Client: A glutamate sits amid hydrophobic side chains on a helical face of my target, the toxin Doc from Peptoniphilaceae.

The target is: MISLTKRQVIMLHKSLIEQFGGERGVRDENLLDLSLNSPFQTFGGKDLYKGNINKIVHLGFSLIKNHPFIDGNKRIGTHVMLVLLEINGYSLKYCQKELIEIIMSVSASEKTEKDLLEWTRNHIL

My starting antibody Fv is: VH: QVQLVQSGAEVKKPGASVKVSCKAFGYFGVNVYMHWVRQAPGQGLEWVGWIHDVLEITRYAQKFQGRVTMTRDTSISTAYMELSRLRSDDTAVYYCARKDSNGEEDDFSWGQGTMVTVSS VL: DIQMTQSPSSVSASVGDRVTIACQASQYISAQRNWYQQRPGKAPQLLIYKTSNLYSGVPSRFSGSGSGTDFTLTINSLQPEDFATYYCQQDNALPTTFGGGTKLEIK

Structure prediction before any mutation:
Amino acid sequence: MISLTKRQVIMLHKSLIEQFGGERGVRDENLLDLSLNSPFQTFGGKDLYKGNINKIVHLGFSLIKNHPFIDGNKRIGTHVMLVLLEINGYSLKYCQKELIEIIMSVSASEKTEKDLLEWTRNHIL
Amino acid sequence: QVQLVQSGAEVKKPGASVKVSCKAFGYFGVNVYMHWVRQAPGQGLEWVGWIHDVLEITRYAQKFQGRVTMTRDTSISTAYMELSRLRSDDTAVYYCARKDSNGEEDDFSWGQGTMVTVSS
Amino acid sequence: DIQMTQSPSSVSASVGDRVTIACQASQYISAQRNWYQQRPGKAPQLLIYKTSNLYSGVPSRFSGSGSGTDFTLTINSLQPEDFATYYCQQDNALPTTFGGGTKLEIK
């Protein structure tokens, strides 16, 4: 799986803040590290999140829910997920309203990581 | 709509390098890729590679690995493609093409092209 | 790499004719099938993306279809401005690859 480094995620967040506003910066470095590392965790020598799509969705979900940045956690979680899907060879089709709805529901804890994964799998071409 | 303006034509000798620029005007998304595609005289289109607009992640076609470098200067909204150790079969028009993937509609804008001529 | 076989390499047609251009990938591809128009001395321009979607501003006489390895561009009722070269592209896997082109000429 092709992934992003912490530096690259911070660069993407900075660009999002510059385009859409909000306060710059990492709020909690440990939560950022946790979010970036958790998709690759193993148990008993086996991946906890099996397959590229599962890992990518978990990373996006973790960034949204762990709130490692001061502002823009929904945006960075969403865009990291979308970029990783594309660079790993997955193309999506969806309307912006639909994307906003699933991300807002996840952020509000109305929908789960499993719901985000199902949504993602259903929009891969 | 995004407009892409490329640097002017170049004439180079074999073994030299060329650096082509591509400046973008208009809206700039977050998940945007700048592709480079070339077309030899009388021939079809050949993908050279892409660079991510923000992340500086690059992917090159295998035949150009080791000879091509793609960079960005986000402060002036400009992408660059540098091709080294030029040979006569590198003579082509080099296009930049911006892909914006927003999930609803692909937007794909092309620069006007830059003629690179490699002759002894 | 995915090879794209485009046919015919050239076609002569009259204004008002219907033309179909075919493209075949060397292996299975998903919906990422695009068509471009290139007029002499100009950059290519997107006509069809994701197999059958018309790009903004493209006339409805253009249509795309296909599945698996095979896809087509159809131009109904050719107009004088349609005489150009057409390229198919797969954008499913890197490297993205193009067909060899189809030159559409006035008969």

How do they meet?

Consultant: That glutamate is E86, numbering each chain sequentially rather than by an antibody scheme. VH N31 hydrogen-bonds to it, while VH V30, V54 and L55 cover the helical patch around Doc L12. CDR-H3 pairs backbone to backbone with Doc Y94, and VL meets Doc S91, K93 and L125. All structures and binding effects here are computed, with none tested by experiment. Each mutant is compared with the template, the best design so far.

Client: What does VH F28L+N31G+S101T with VL N53D do?

Consultant: Predicted affinity falls sharply. In the template, VH N31 touches Doc V83 and bonds to E86, VL N53 bonds to Doc K93, and the other two only graze the target. The mutant has no reliable pose, so blaming those bonds is conjecture.

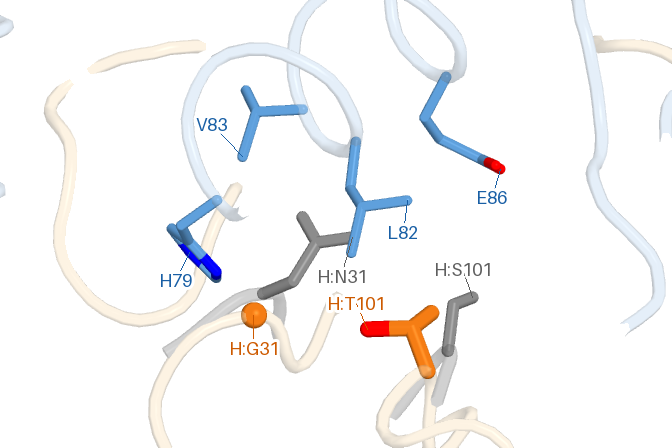
VH N31G+S101T near Doc H79, V83 and E86, with old side chains gray, new ones orange and target residues blue. The close-ups each come from a single predicted structure, whose polar contacts are dashed; the text goes by what most predictions agree on, which may be fewer bonds.

Client: And VH V30Q+N31E?

Consultant: Computed binding goes far down, and the antibody cannot be placed with confidence. VH V30 normally rests against Doc L12, L16 and H79. Glutamine probably suits that greasy patch poorly, and a glutamate at VH 31 may repel Doc E86.

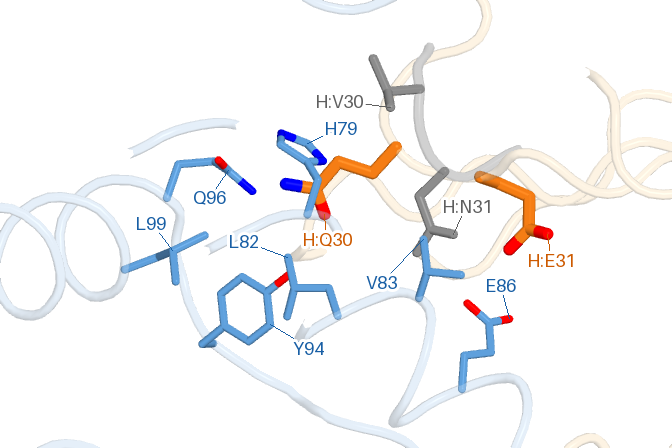
VH V30Q+N31E laid onto the template's pose, near Doc H79, V83 and E86.

Client: What about VL S30N+S52D?

Consultant: Predicted affinity rises, making this the template. VL 30 only brushes Doc L125 before and after, VL 52 has no lasting contact either way, and VH I57 leaves Doc Q8. The contacts don't explain the gain.

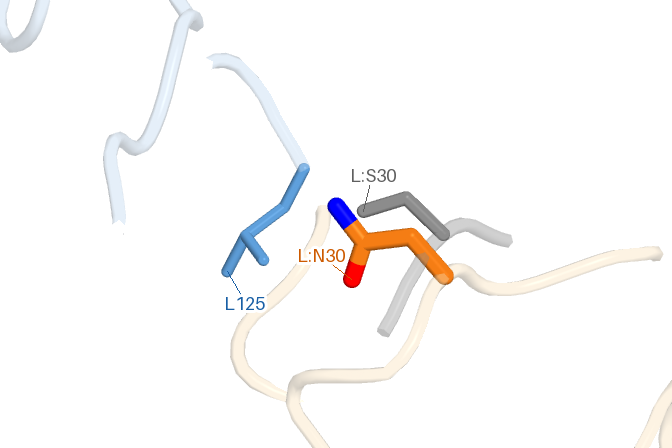
VL S30N beside Doc L125.

Client: How does VH V54T with VL N30S fare?

Consultant: It is inferior by the score. VH V54 fits against Doc L12 and S15, whereas threonine just skims them and M11, perhaps because a hydroxyl replaces a methyl. The restored VL serine lies against Doc L125, but VL Q32 loses its bond to Doc S91. Either mutation could be responsible.

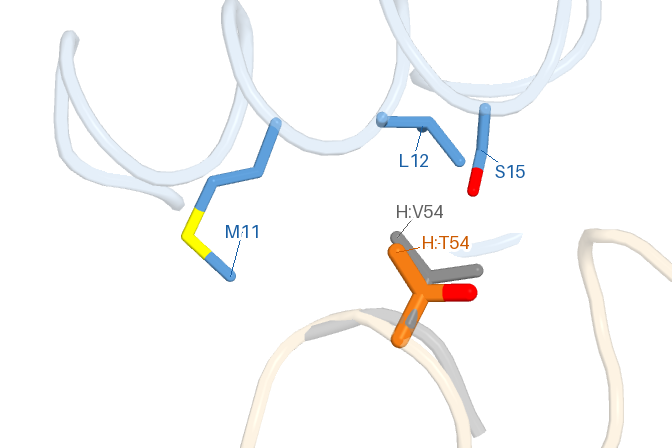
VH V54T beside Doc M11, L12 and S15.

Client: And VH K99Q with VL Q32N?

Consultant: The pair is predicted to improve binding and is carried forward. VH 99 gives up a faint contact with Doc E86. The shorter VL N32 keeps the hydrogen bond to Doc S91 but sheds packing against S91 and L125, while VH V30 gains contact with Doc S15. None of this clearly accounts for the improvement.

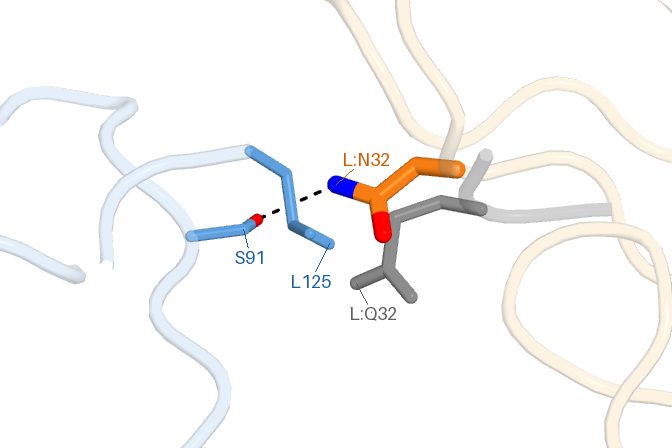
VL Q32N beside Doc S91 and L125.

Client: What happens with VH L55F+S101R+N102R+G103T?

Consultant: Predicted affinity falls steeply, and no convincing pose emerges. In the template, VH L55 sits against Doc L4 and Q8, and VH 101, 102 and 103 hydrogen-bond to Doc E86, Q96 and Y94 respectively. All four replacements are larger, so crowding is plausible, and losing glycine may distort the backbone pairing.

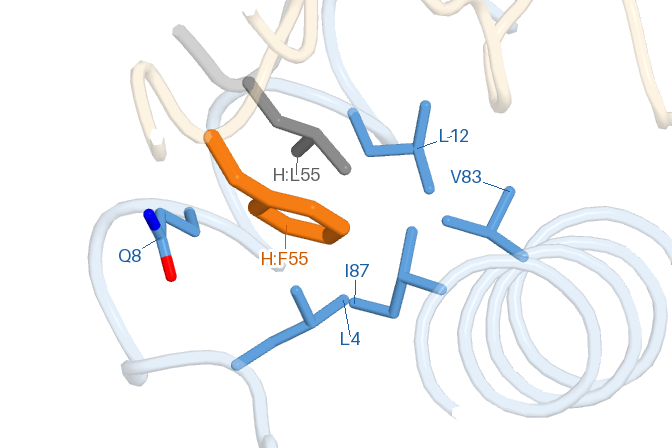
VH L55F laid onto the template's pose, near Doc L4, Q8 and L12.

Client: What of VH E56G with VL N53I?

Consultant: It is predicted to impair binding severely. VH 56 loses only a glancing contact with Doc R7. VL I53 leans on Doc K93 but cannot make asparagine's hydrogen bond. Bonds also vanish elsewhere, from VH N31 and Y33 to Doc E86 and from VH E104 to Doc Q96, suggesting a wider disturbance.

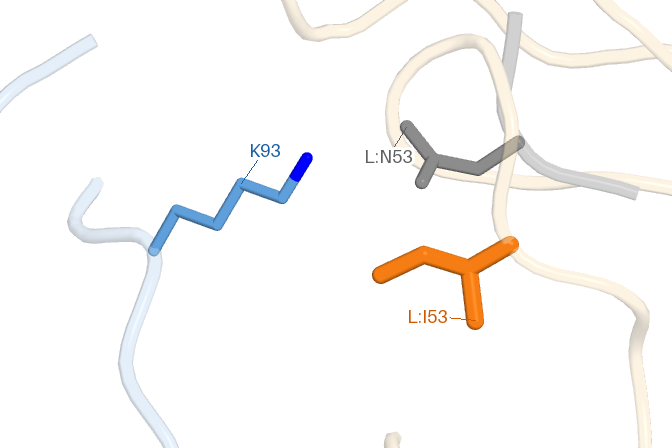
VL N53I beside Doc K93.

Client: And VH F28N+N102E with VL N32Q+N53D?

Consultant: This mutant is far inferior by the score. VH 28 loses its backbone bond to Doc Q19, and VH 102 trades its backbone bond to Doc Q96 for a bond to Q19. VL Q32 regains packing against Doc S91 and L125, and VL D53 forms a salt bridge with Doc K93. The lost backbone bonds may outweigh these additions.

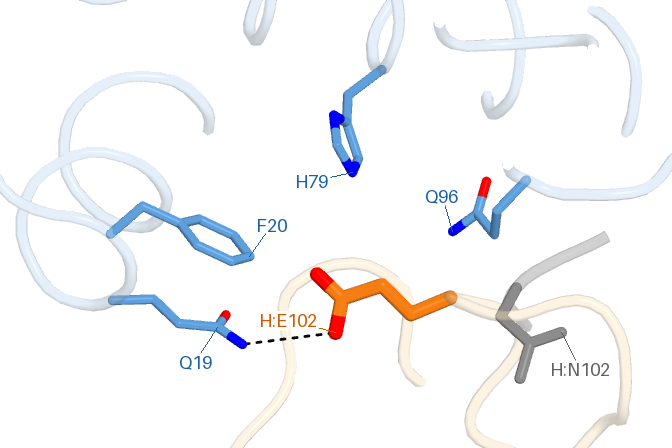
VH N102E with Doc Q19, F20, H79 and Q96.

Client: How about VH F28T+V30I+E56G+S101K?

Consultant: Computed binding goes up, and this becomes the template. VH I30 keeps valine's contacts with Doc S15, L16 and Q19 and, one carbon larger, also reaches L12 and H79. VH K101 replaces serine's hydrogen bond to Doc E86 with packing and a salt bridge, while VH N31 and Y33 stop bonding to that glutamate. VH 28 loses its bond to Doc Q19, and VH 56 its light touch on Doc R7. Fuller packing and charge pairing are likely contributors, though neither is isolated.

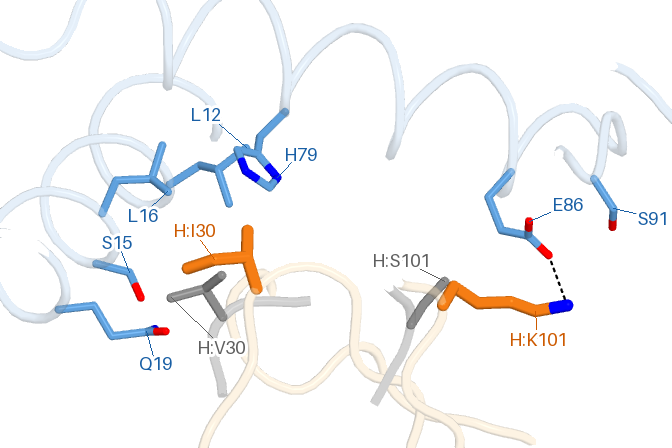
VH V30I+S101K with Doc L12, L16, H79 and E86.

Client: What does VH N31L+Y33R give?

Consultant: A large fall in predicted affinity, with no trustworthy pose. The template's VH N31 lies against Doc V83, and VH Y33 covers Doc E86 and I87. Arginine could complement the glutamate's charge, but may be a poor substitute for the ring's flat surface.

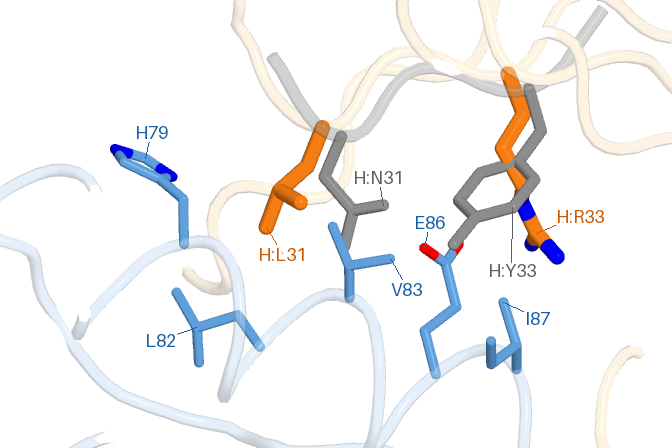
VH N31L+Y33R near Doc V83, E86 and I87.

Client: And VH H52Y+K101H+E104G with VL N30S?

Consultant: Computed binding goes down heavily, leaving the pose uncertain. Histidine, shorter and mostly neutral, is unlikely to keep lysine's salt bridge to Doc E86. Glycine may loosen the stretch where VH E104 holds Doc Y94, C95 and Q96. Changes at VH 52, which grazes Doc V83, and VL 30, which meets Doc L125, could also contribute.

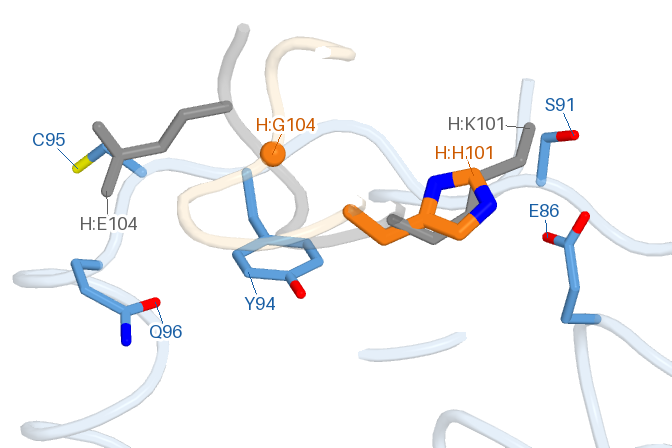
VH K101H+E104G near Doc E86, Y94, C95 and Q96.

Client: What about VH I30E+L55T+G103R with VL N53Q?

Consultant: It is predicted to impair binding greatly. Without a dependable pose, I can only reason from the template. Glutamate brings charge to the patch at Doc L12 and L16, and threonine offers Doc L4 and L12 less hydrophobic surface. The other two mutations could upset the bonds to Doc Y94 and K93.

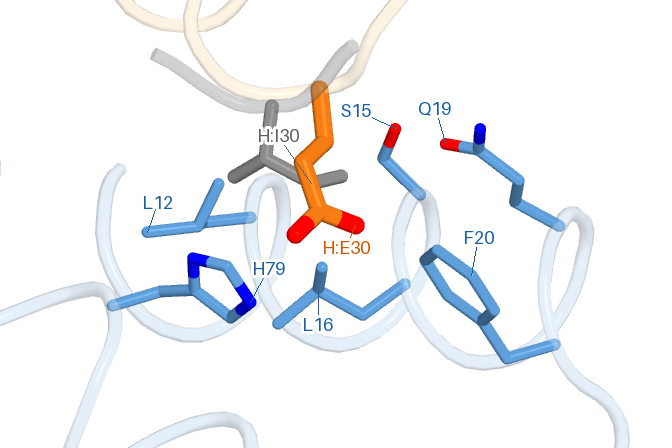
VH I30E near Doc L12, L16, F20 and H79.

Client: And VH Y33F+K101Q?

Consultant: Predicted affinity falls a long way. Phenylalanine still covers Doc E86 and I87, and glutamine still lies against E86, but a hydrogen bond replaces the salt bridge. VH E104 also loses its bond to Doc Q96. The missing charge is a likely cause, though tyrosine's hydroxyl disappears too.

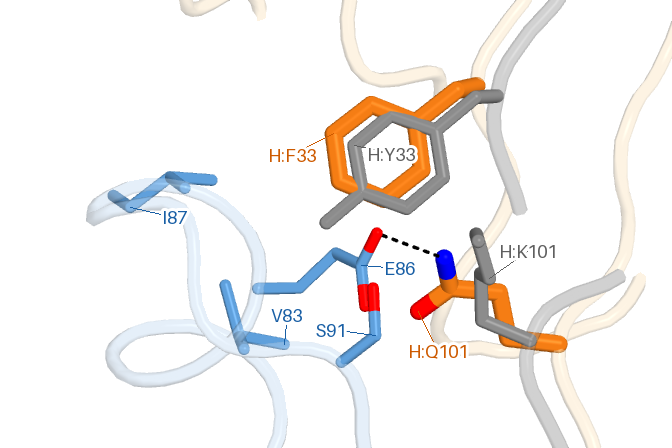
VH Y33F+K101Q near Doc V83, E86 and I87.

Client: How does VH V54T with VL N53I compare?

Consultant: By the score, it is greatly inferior. VH T54 keeps contact with Doc L12 but loses S15, and VL I53 again touches Doc K93 without bonding. Each mutation appears in an earlier losing mutant, which casts suspicion on both without separating them.

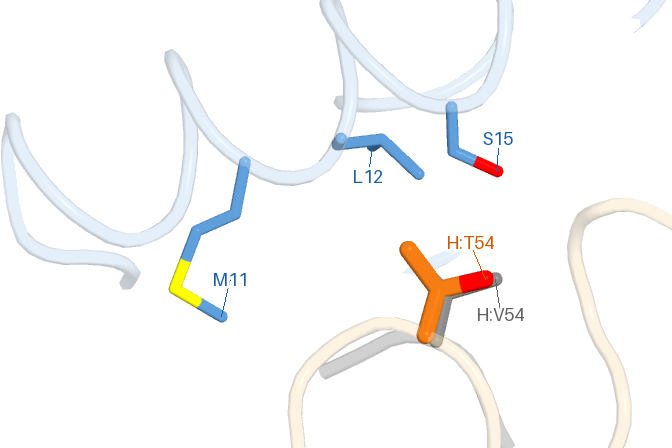
VH V54T near Doc M11, L12 and S15.

Client: Which design is best overall?

Consultant: The one carrying VH F28T+V30I+E56G+K99Q+S101K and VL S30N+Q32N+S52D. Its predicted binding is far better than the starting design's, and its interface is modelled with confidence.

Its sequence is: VH: QVQLVQSGAEVKKPGASVKVSCKAFGYTGINVYMHWVRQAPGQGLEWVGWIHDVLGITRYAQKFQGRVTMTRDTSISTAYMELSRLRSDDTAVYYCARQDKNGEEDDFSWGQGTMVTVSS VL: DIQMTQSPSSVSASVGDRVTIACQASQYINANRNWYQQRPGKAPQLLIYKTDNLYSGVPSRFSGSGSGTDFTLTINSLQPEDFATYYCQQDNALPTTFGGGTKLEIK

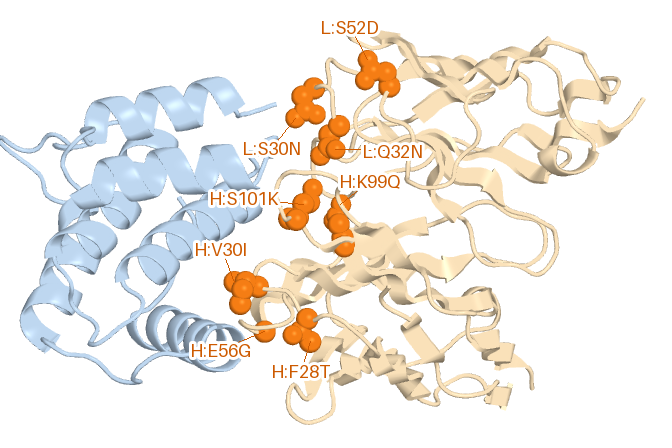
The whole final complex, with Doc pale blue, the antibody pale orange and side chains that differ from the start as orange spheres.

Client: So what does Doc want from a binder?

Consultant: The predictions favor aliphatic side chains around Doc L12: isoleucine at VH 30, valine at VH 54 and leucine at VH 55. Around Doc E86 and V83, they favor lysine at VH 101, with tyrosine at VH 33 and asparagine at VH 31. VH N102, G103 and E104 hold Doc Y94 and Q96 through bonds involving the backbone. Asparagines at VL 32 and 53 bond to Doc S91 and K93, and VL K50 to the backbone of Doc L92.

They disfavor mutants that put polar groups on the hydrophobic patch, crowd the CDR-H3 tip, remove the charge facing Doc E86 or replace VL N53. Since the mutations always come in groups, each single-position preference remains an inference.